Side-chain replacements in a nanobody against UPF0122 protein FRC54_01050

The target is the Lachnospiraceae UPF0122 protein FRC54_01050, or possibly one domain of it. All structures and binding effects described here are computed, and none was measured.

Target sequence: MEEKVHDGLLFDFYGELLTDKQKKIFREYAFEDLSLSEMAGEFSMSRQGISEMIHRVSGLLRGYEEKLGLLAEYQRIEGLAKEIAESDDIGVCHRKAEEIMKQL

Starting nanobody: QVQLQESGGGLVQAGGSLRLSCAASGSILLIYRRDWDRQAPGKQRELVATIILGFLTFYADSVKGRFTISRDNAKNTVYLQMNSLKPEDTAVYYCNARGSESKNQRFDYWGQGTQVTVSS

Modelled complex:
């Protein structure tokens, strides 16, 4: 479940780089929880073909993240922002804000 | 918790322009992606425009060159500037915000929609 959530985050960042067919298949897999059989019928593909497409698309998304790191950068910025929001120490807030600015 | 409010819809003649607004409130620091989608009667909802991390933009082919998504961080608002409008652009337009909370829990929130009607 956590891996599927992570793949969903990757899809939010990189999904628009996929073909329309890849996007639709992966969205149905990741967000709509359709079975391989349901998707096979919809796309006129075998269940194995759907499974191979999902695996390939997941590999593409992970490859984009390996090269570009947008999700990791967002998560680091989010973490710094959360620390600022939870702190009443102005020194901590200034240091974390400087870290955020360096990543922009 | 994120609340989204669209505005700026209405009736416009073909060839005209309209600017939609989507104001966000609540946990806005958690949002990484803002979209505009649309749904015409009898059709499936479709992505129109997206802005990711405030700078990375994408558009549906049917609107590319005519529509522009932008963000005003001071107002926590995204806009959709729609130029050279066509009757085919008639739809309810929805804004969407996608984000992540602790433990990388993905969320997405939708506005209630605003009607855009383009007369010929």
């Amino acid at each position: 479940m956590e891996e599927k959530v992570h793949d969903g985050l990757l899809f939010d960042f990189y999904g628009e780089l996929l073909t329309d067919k890849q996007k639709k298949i992966f969205r149905e897999y990741a967000f709509e929880d359709l079975s391989l059989s349901e998707m096979a019928g919809e796309f006129s593909m075998s269940r194995q073909g759907i499974s191979e497409m999902i695996h390939r698309v997941s590999g593409l998304l992970r490859g984009y993240e390996e090269k570009l790191g947008l999700l990791a950068e967002y998560q680091r910025i989010e973490g710094l922002a959360k620390e600022i929001a939870e702190s009443d120490d102005i020194g901590v807030c200034h240091r974390k804000a400087e870290e955020i600015m360096k990543q922009l | 918790q994120v609340q989204l409010q669209e505005s700026g819809g209405g009736l416009v003649q073909a060839g005209g322009s309209l600017r939609l607004s989507c104001a966000a409130s609540g946990s806005i620091l958690l949002i990484y992606r803002r979209d505009w989608d649309r749904q015409a009667p009898g059709k499936q909802r479709e992505l129109v425009a997206t802005i990711i991390l405030g700078f990375l933009t994408f558009y549906a082919d049917s609107v590319k060159g005519r529509f522009t998504i932008s963000r005003d961080n001071a107002k926590n608002t995204v806009y959709l500037q729609m130029n050279s409008l066509k009757p085919e652009d008639t739809a309810v337009y929805y804004c969407n915000a996608r984000g992540s909370e602790s433990k990388n829990q993905r969320f997405d929130y939708w506005g209630q929609g605003t009607q855009v009607t383009v007369s010929s």

Residues are numbered sequentially along each chain, not by an antibody scheme. The starting design sets all three binding loops against a helical surface. In CDR1, Leu30 touches target Glu78 and makes a backbone hydrogen bond to Tyr74. Binder Tyr32 lies against target Leu9, Phe13 and Tyr74 and hydrogen-bonds to Asp12, while binder Arg33 pairs with Glu16. In CDR2, Ile52 and Leu53 cover target Phe13, and Phe58 rests on Glu16. From CDR3, Arg98 and Arg106 form salt bridges with target Asp12.

Each variant carries replacements in the binder and is compared with the incumbent, the best design so far.

Variant 1. For the binder carrying Ile31→Arg and Leu53→Asn, predicted association is strongly disfavored relative to the incumbent. Ile31 only grazes target Tyr74, whereas Leu53 sits against Phe13, Leu70 and Tyr74. The variant has no reliable pose. A polar amide probably suits that hydrophobic patch poorly, but the two replacements cannot be judged separately.

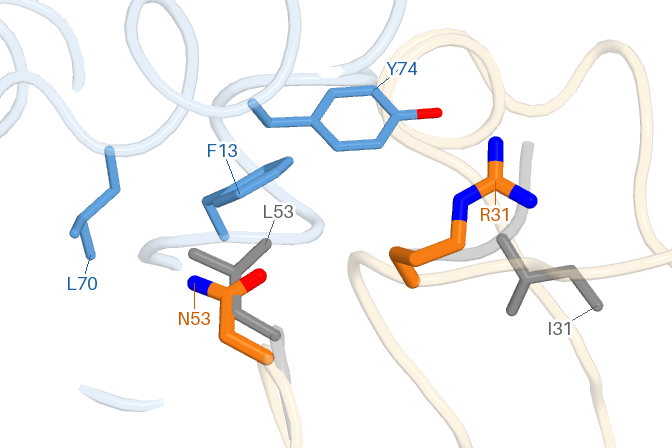
Ile31→Arg and Leu53→Asn laid onto the earlier pose near target Phe13, Leu70 and Tyr74, with old side chains gray, new ones orange and target residues blue. Each close-up shows one of several predicted models, with close polar atoms joined by dashes; a bond that most other predictions lack is treated as absent in the text.

Variant 2. The binder bearing Tyr32→Asn is predicted to underperform the incumbent by far. Tyrosine offers a ring to target Leu9, Phe13 and Tyr74 along with a hydrogen bond to Asp12. Asparagine is probably too short to do both jobs, and its placement is uncertain.

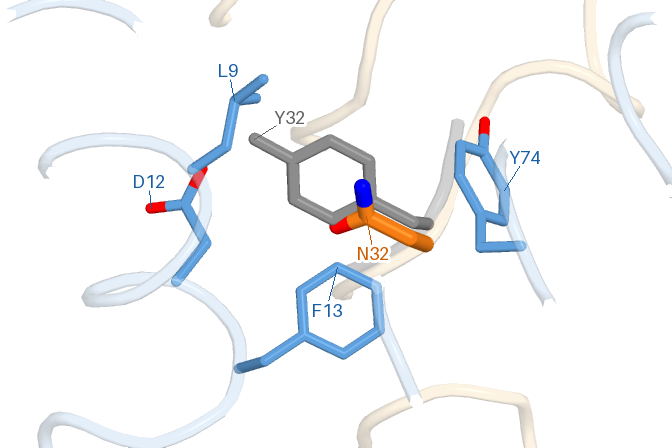
Tyr32→Asn with target Leu9, Asp12, Phe13 and Tyr74.

Variant 3. The computed effect of Arg33→Thr on binding is very unfavorable. Arginine forms a salt bridge with target Glu16 and hydrogen-bonds to the backbone of Asp12. Threonine has neither its charge nor its reach, which may be why no dependable complex emerges.

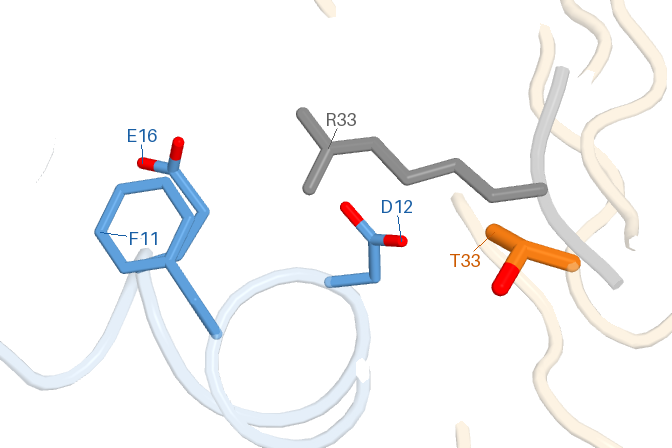
Arg33→Thr with target Phe11, Asp12 and Glu16.

Variant 4. With Arg33→Leu introduced, predicted affinity falls sharply. The pose is again unresolved. Leucine is larger than threonine, but its hydrocarbon side chain can supply neither of arginine's polar interactions with target Asp12 and Glu16.

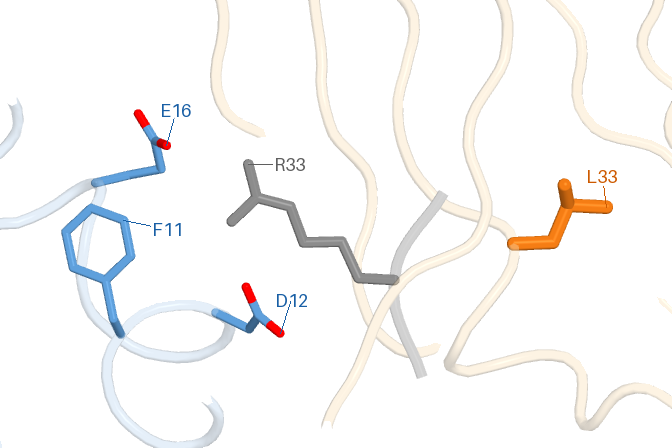
Arg33→Leu laid onto the earlier pose near target Phe11, Asp12 and Glu16.

Variant 5. Arg33→His amounts to a predicted setback, though a milder one. Histidine can donate hydrogen bonds, but it is shorter than arginine and mostly neutral, so it is probably a poor partner for target Glu16. Without a trustworthy pose, its contacts are unknown.

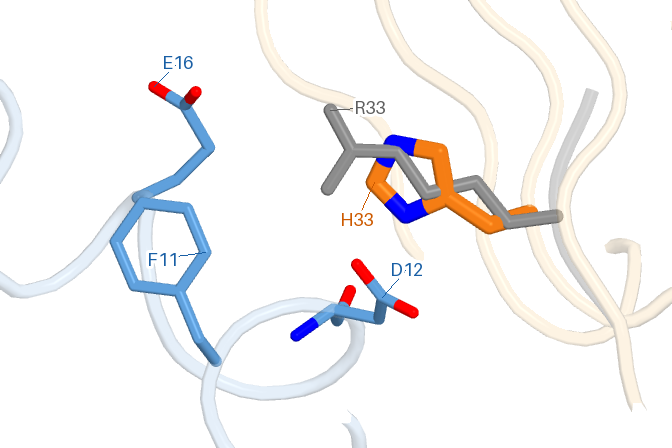
Arg33→His with target Phe11, Asp12 and Glu16.

Variant 6. Ser100→Asn likely disfavors complex formation. This CDR3 serine only brushes target Leu9, Tyr74 and Glu78, so its contacts do not explain the loss. The variant cannot be placed with confidence, and crowding by the larger amide is only a possibility.

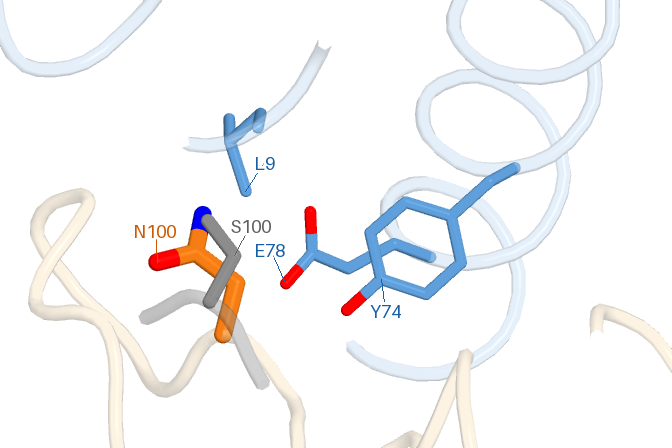
Ser100→Asn with target Leu9, Tyr74 and Glu78.

Variant 7. For the binder carrying Ser100→Val, modelled association is heavily disfavored, again without a settled pose. Valine adds a branch and removes the hydroxyl near target Tyr74 and Glu78. Together with the asparagine result, this suggests that the position needs a small, polar side chain.

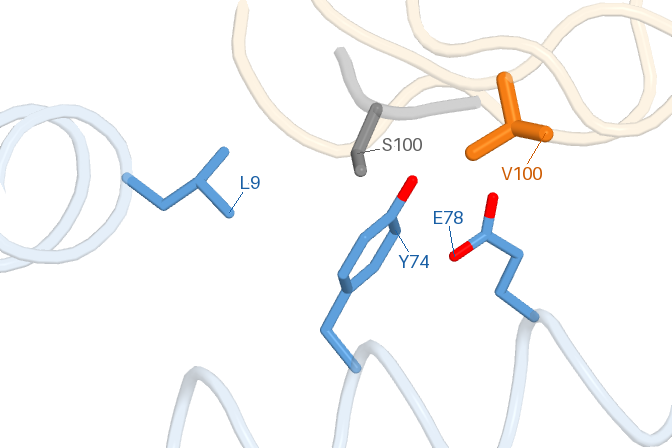
Ser100→Val laid onto the earlier pose near target Leu9, Tyr74 and Glu78.

Variant 8. The binder bearing Arg33→Ser and Arg98→His is predicted to do far worse than the incumbent. The pair removes the arginines that bridge to target Glu16 and Asp12, respectively, and no clear binding mode remains. Other replacements at position 33 are costly alone, so the share owed to position 98 is unknown.

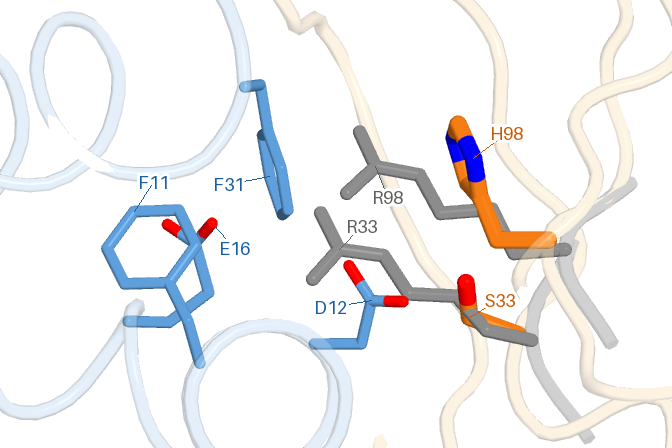
Arg33→Ser and Arg98→His laid onto the earlier pose near target Phe11, Asp12, Glu16 and Phe31.

Variant 9. The predicted effect of Leu30→Tyr with Tyr32→Leu is strongly unfavorable. The swap puts a bulky ring where leucine meets target Glu78, and removes the ring and hydroxyl that engage Phe13, Tyr74 and Asp12. Either could contribute, and the pose is too uncertain to say more.

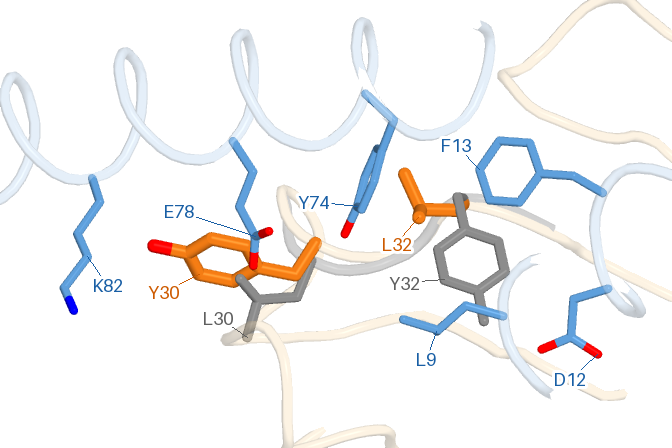
Leu30→Tyr and Tyr32→Leu laid onto the earlier pose near target Leu9, Asp12, Phe13, Tyr74, Glu78 and Lys82.

Variant 10. With Leu53→Met and Gln105→Pro introduced, predicted affinity rises. Met53 keeps target Phe13 and Tyr74 and trades Leu70 for Glu73. In CDR3, Pro105 skims target Glu78, where glutamine had no stable contact. Binder Leu29 gains target Ala81 and Lys82, and binder Leu30 exchanges its hydrogen bond to Tyr74 for packing. Flexible methionine may fit the patch better, or proline may stiffen its loop, but neither is tested alone. Both are carried forward in the new incumbent.

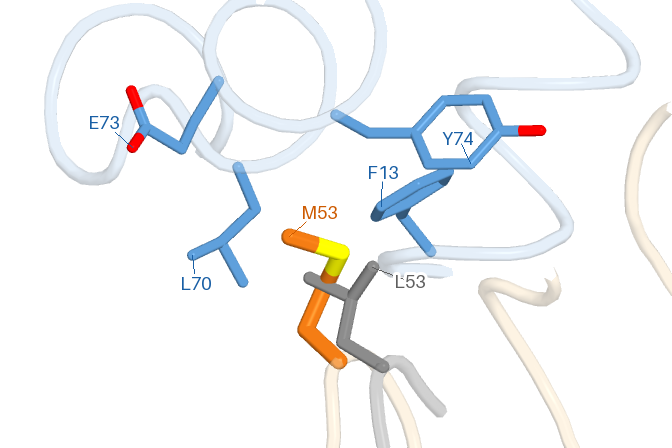
Leu53→Met with target Phe13, Leu70, Glu73 and Tyr74.

Variant 11. Phe58→Arg is a large predicted setback. In the incumbent, the ring lies against target Glu16 and Leu17. Arginine might seem a natural partner for glutamate, yet no credible pose results, suggesting that a broad ring serves better here than a charge.

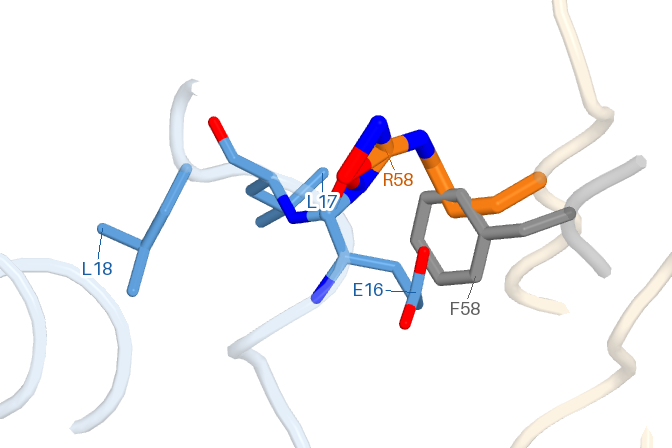
Phe58→Arg with target Glu16, Leu17 and Leu18.

Variant 12. Phe55→Val likely favors complex formation. The smaller CDR2 side chain retains contact with target Leu70. Binder Met53 and Leu56 now reach Leu70 too, and Leu56 also meets Tyr14, although binder Arg106 loses target Phe31. Removing bulk appears to let neighboring residues settle closer. This variant becomes the incumbent.

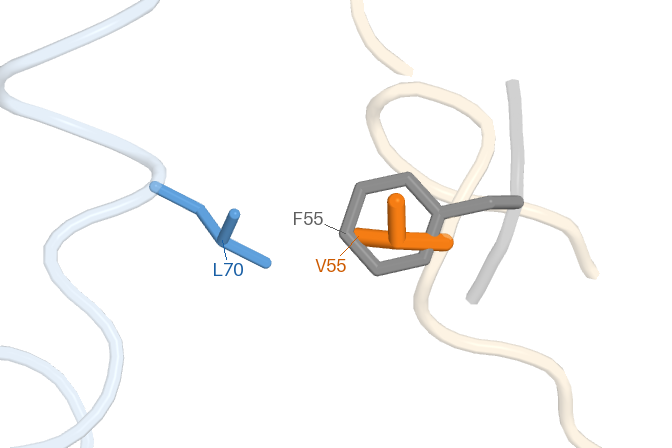
Phe55→Val with target Leu70.

Variant 13. For the binder carrying Tyr32→Asn and Arg106→Gln, predicted association is strongly disfavored. Asn32 still touches target Phe13 and Tyr74 but loses Asp12. Gln106 gives up arginine's salt bridge to Asp12 and its contact with Leu9. The pose shifts, and binder Arg33 loses its hydrogen bond to the Asp12 backbone. Stripping that aspartate of partners plausibly explains the loss, though Tyr32→Asn was already damaging alone.

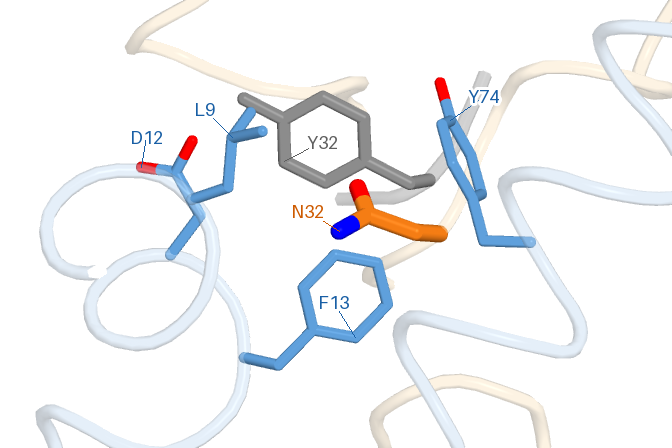
Tyr32→Asn with target Leu9, Asp12, Phe13 and Tyr74.

Variant 14. The binder bearing Phe58→Arg, now alongside Val55, is predicted to underperform the incumbent. This time arginine can be placed. It lies against target Glu16 and Leu17 as phenylalanine did, but forms no salt bridge. Its charge probably pays a cost for leaving water and earns little in return.

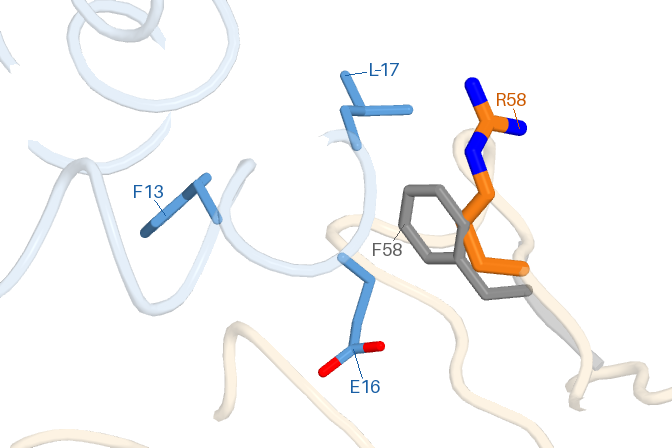
Phe58→Arg with target Phe13, Glu16 and Leu17.

Variant 15. The computed effect of Leu30→Tyr alone is unfavorable. Leucine fits against target Tyr74, Ile77 and Glu78. Tyrosine keeps Glu78 and makes a backbone hydrogen bond to Tyr74, but loses Ile77. Binder Ser100, which in the incumbent hydrogen-bonds to target Tyr74 and Glu78, loses those bonds. The ring may disturb this corner more than new CDR3 packing can offset.

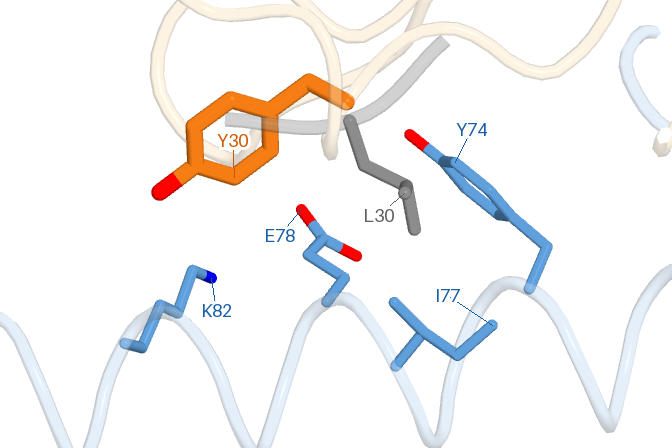
Leu30→Tyr with target Tyr74, Ile77, Glu78 and Lys82.

Variant 16. With Tyr32→Lys introduced, predicted affinity falls. Lysine still touches target Asp12, Phe13 and Tyr74, and turns the hydrogen bond to Asp12 into a salt bridge. However, the pose shifts, binder Arg33 loses the Asp12 backbone, and framework Leu47 loses target Glu16. The ring probably positions the binder in a way that a flexible chain cannot.

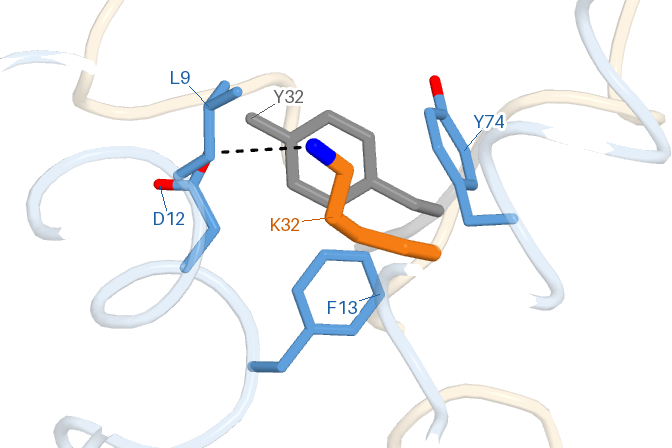
Tyr32→Lys with target Leu9, Asp12, Phe13 and Tyr74.

Variant 17. Leu56→Phe with Phe58→Leu comes out as a predicted setback. Phe56 keeps target Leu70 but loses Tyr14, while Leu58 keeps Glu16 but loses Leu17. Both sites stay hydrophobic, so shape probably matters, though the cost cannot be assigned to either one.

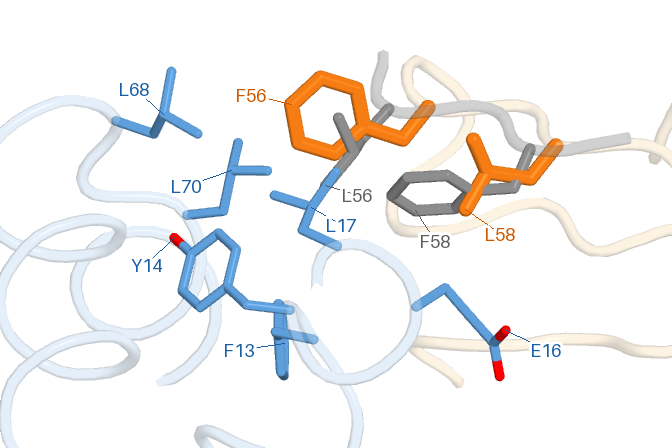
Leu56→Phe and Phe58→Leu with target Phe13, Tyr14, Glu16, Leu17, Leu68 and Leu70.

Variant 18. Phe58→Trp likely favors complex formation. Tryptophan gives up target Leu17 but stays against Glu16 and adds a hydrogen bond to its backbone, presumably through the indole NH. Binder Leu29 moves from target Lys82 to Ile77 and Ile100, and binder Leu30 trades some packing for a backbone bond to Tyr74. Similar shifts occur in poorer variants, so a ring that also donates a hydrogen bond is the likelier explanation. Trp58 is kept.

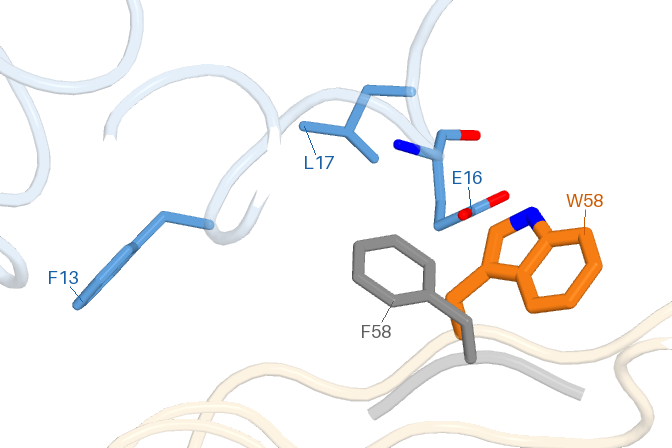
Phe58→Trp with target Phe13, Glu16 and Leu17.

The best design overall combines Leu53→Met, Phe55→Val, Phe58→Trp and Gln105→Pro. It is predicted to bind far better than the start, with a confidently modelled interface.

Final nanobody: QVQLQESGGGLVQAGGSLRLSCAASGSILLIYRRDWDRQAPGKQRELVATIIMGVLTWYADSVKGRFTISRDNAKNTVYLQMNSLKPEDTAVYYCNARGSESKNPRFDYWGQGTQVTVSS

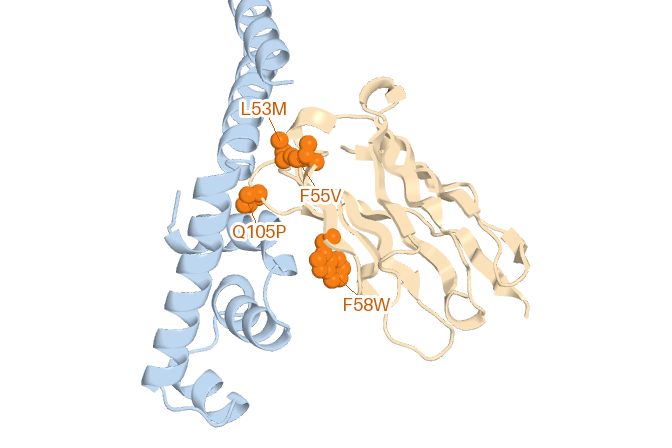
The final complex, with the target pale blue, the binder pale orange and side chains that differ from the start as orange spheres.

Against this target, the predictions favor a binder that satisfies acidic Asp12 and Glu16 while covering the hydrophobic surface beside them. On the acidic side, that means arginine at binder position 33 and tryptophan at 58, supported by Arg98 and Arg106, whose individual contributions are untested. Tyrosine at 32 links this region to target Phe13 and Tyr74. Around target Leu70, the preferred CDR2 is aliphatic, with Met53, a compact Val55 and Leu56. Along the helix from target Tyr74 to Lys82, binder Leu29 and Leu30 supply packing and a small Ser100 supplies hydrogen bonds.

The predictions argue against removing the charge at 33, enlarging 30 or 100, and giving up the rings at 32 or 58, even for a positive charge beside an acidic target residue.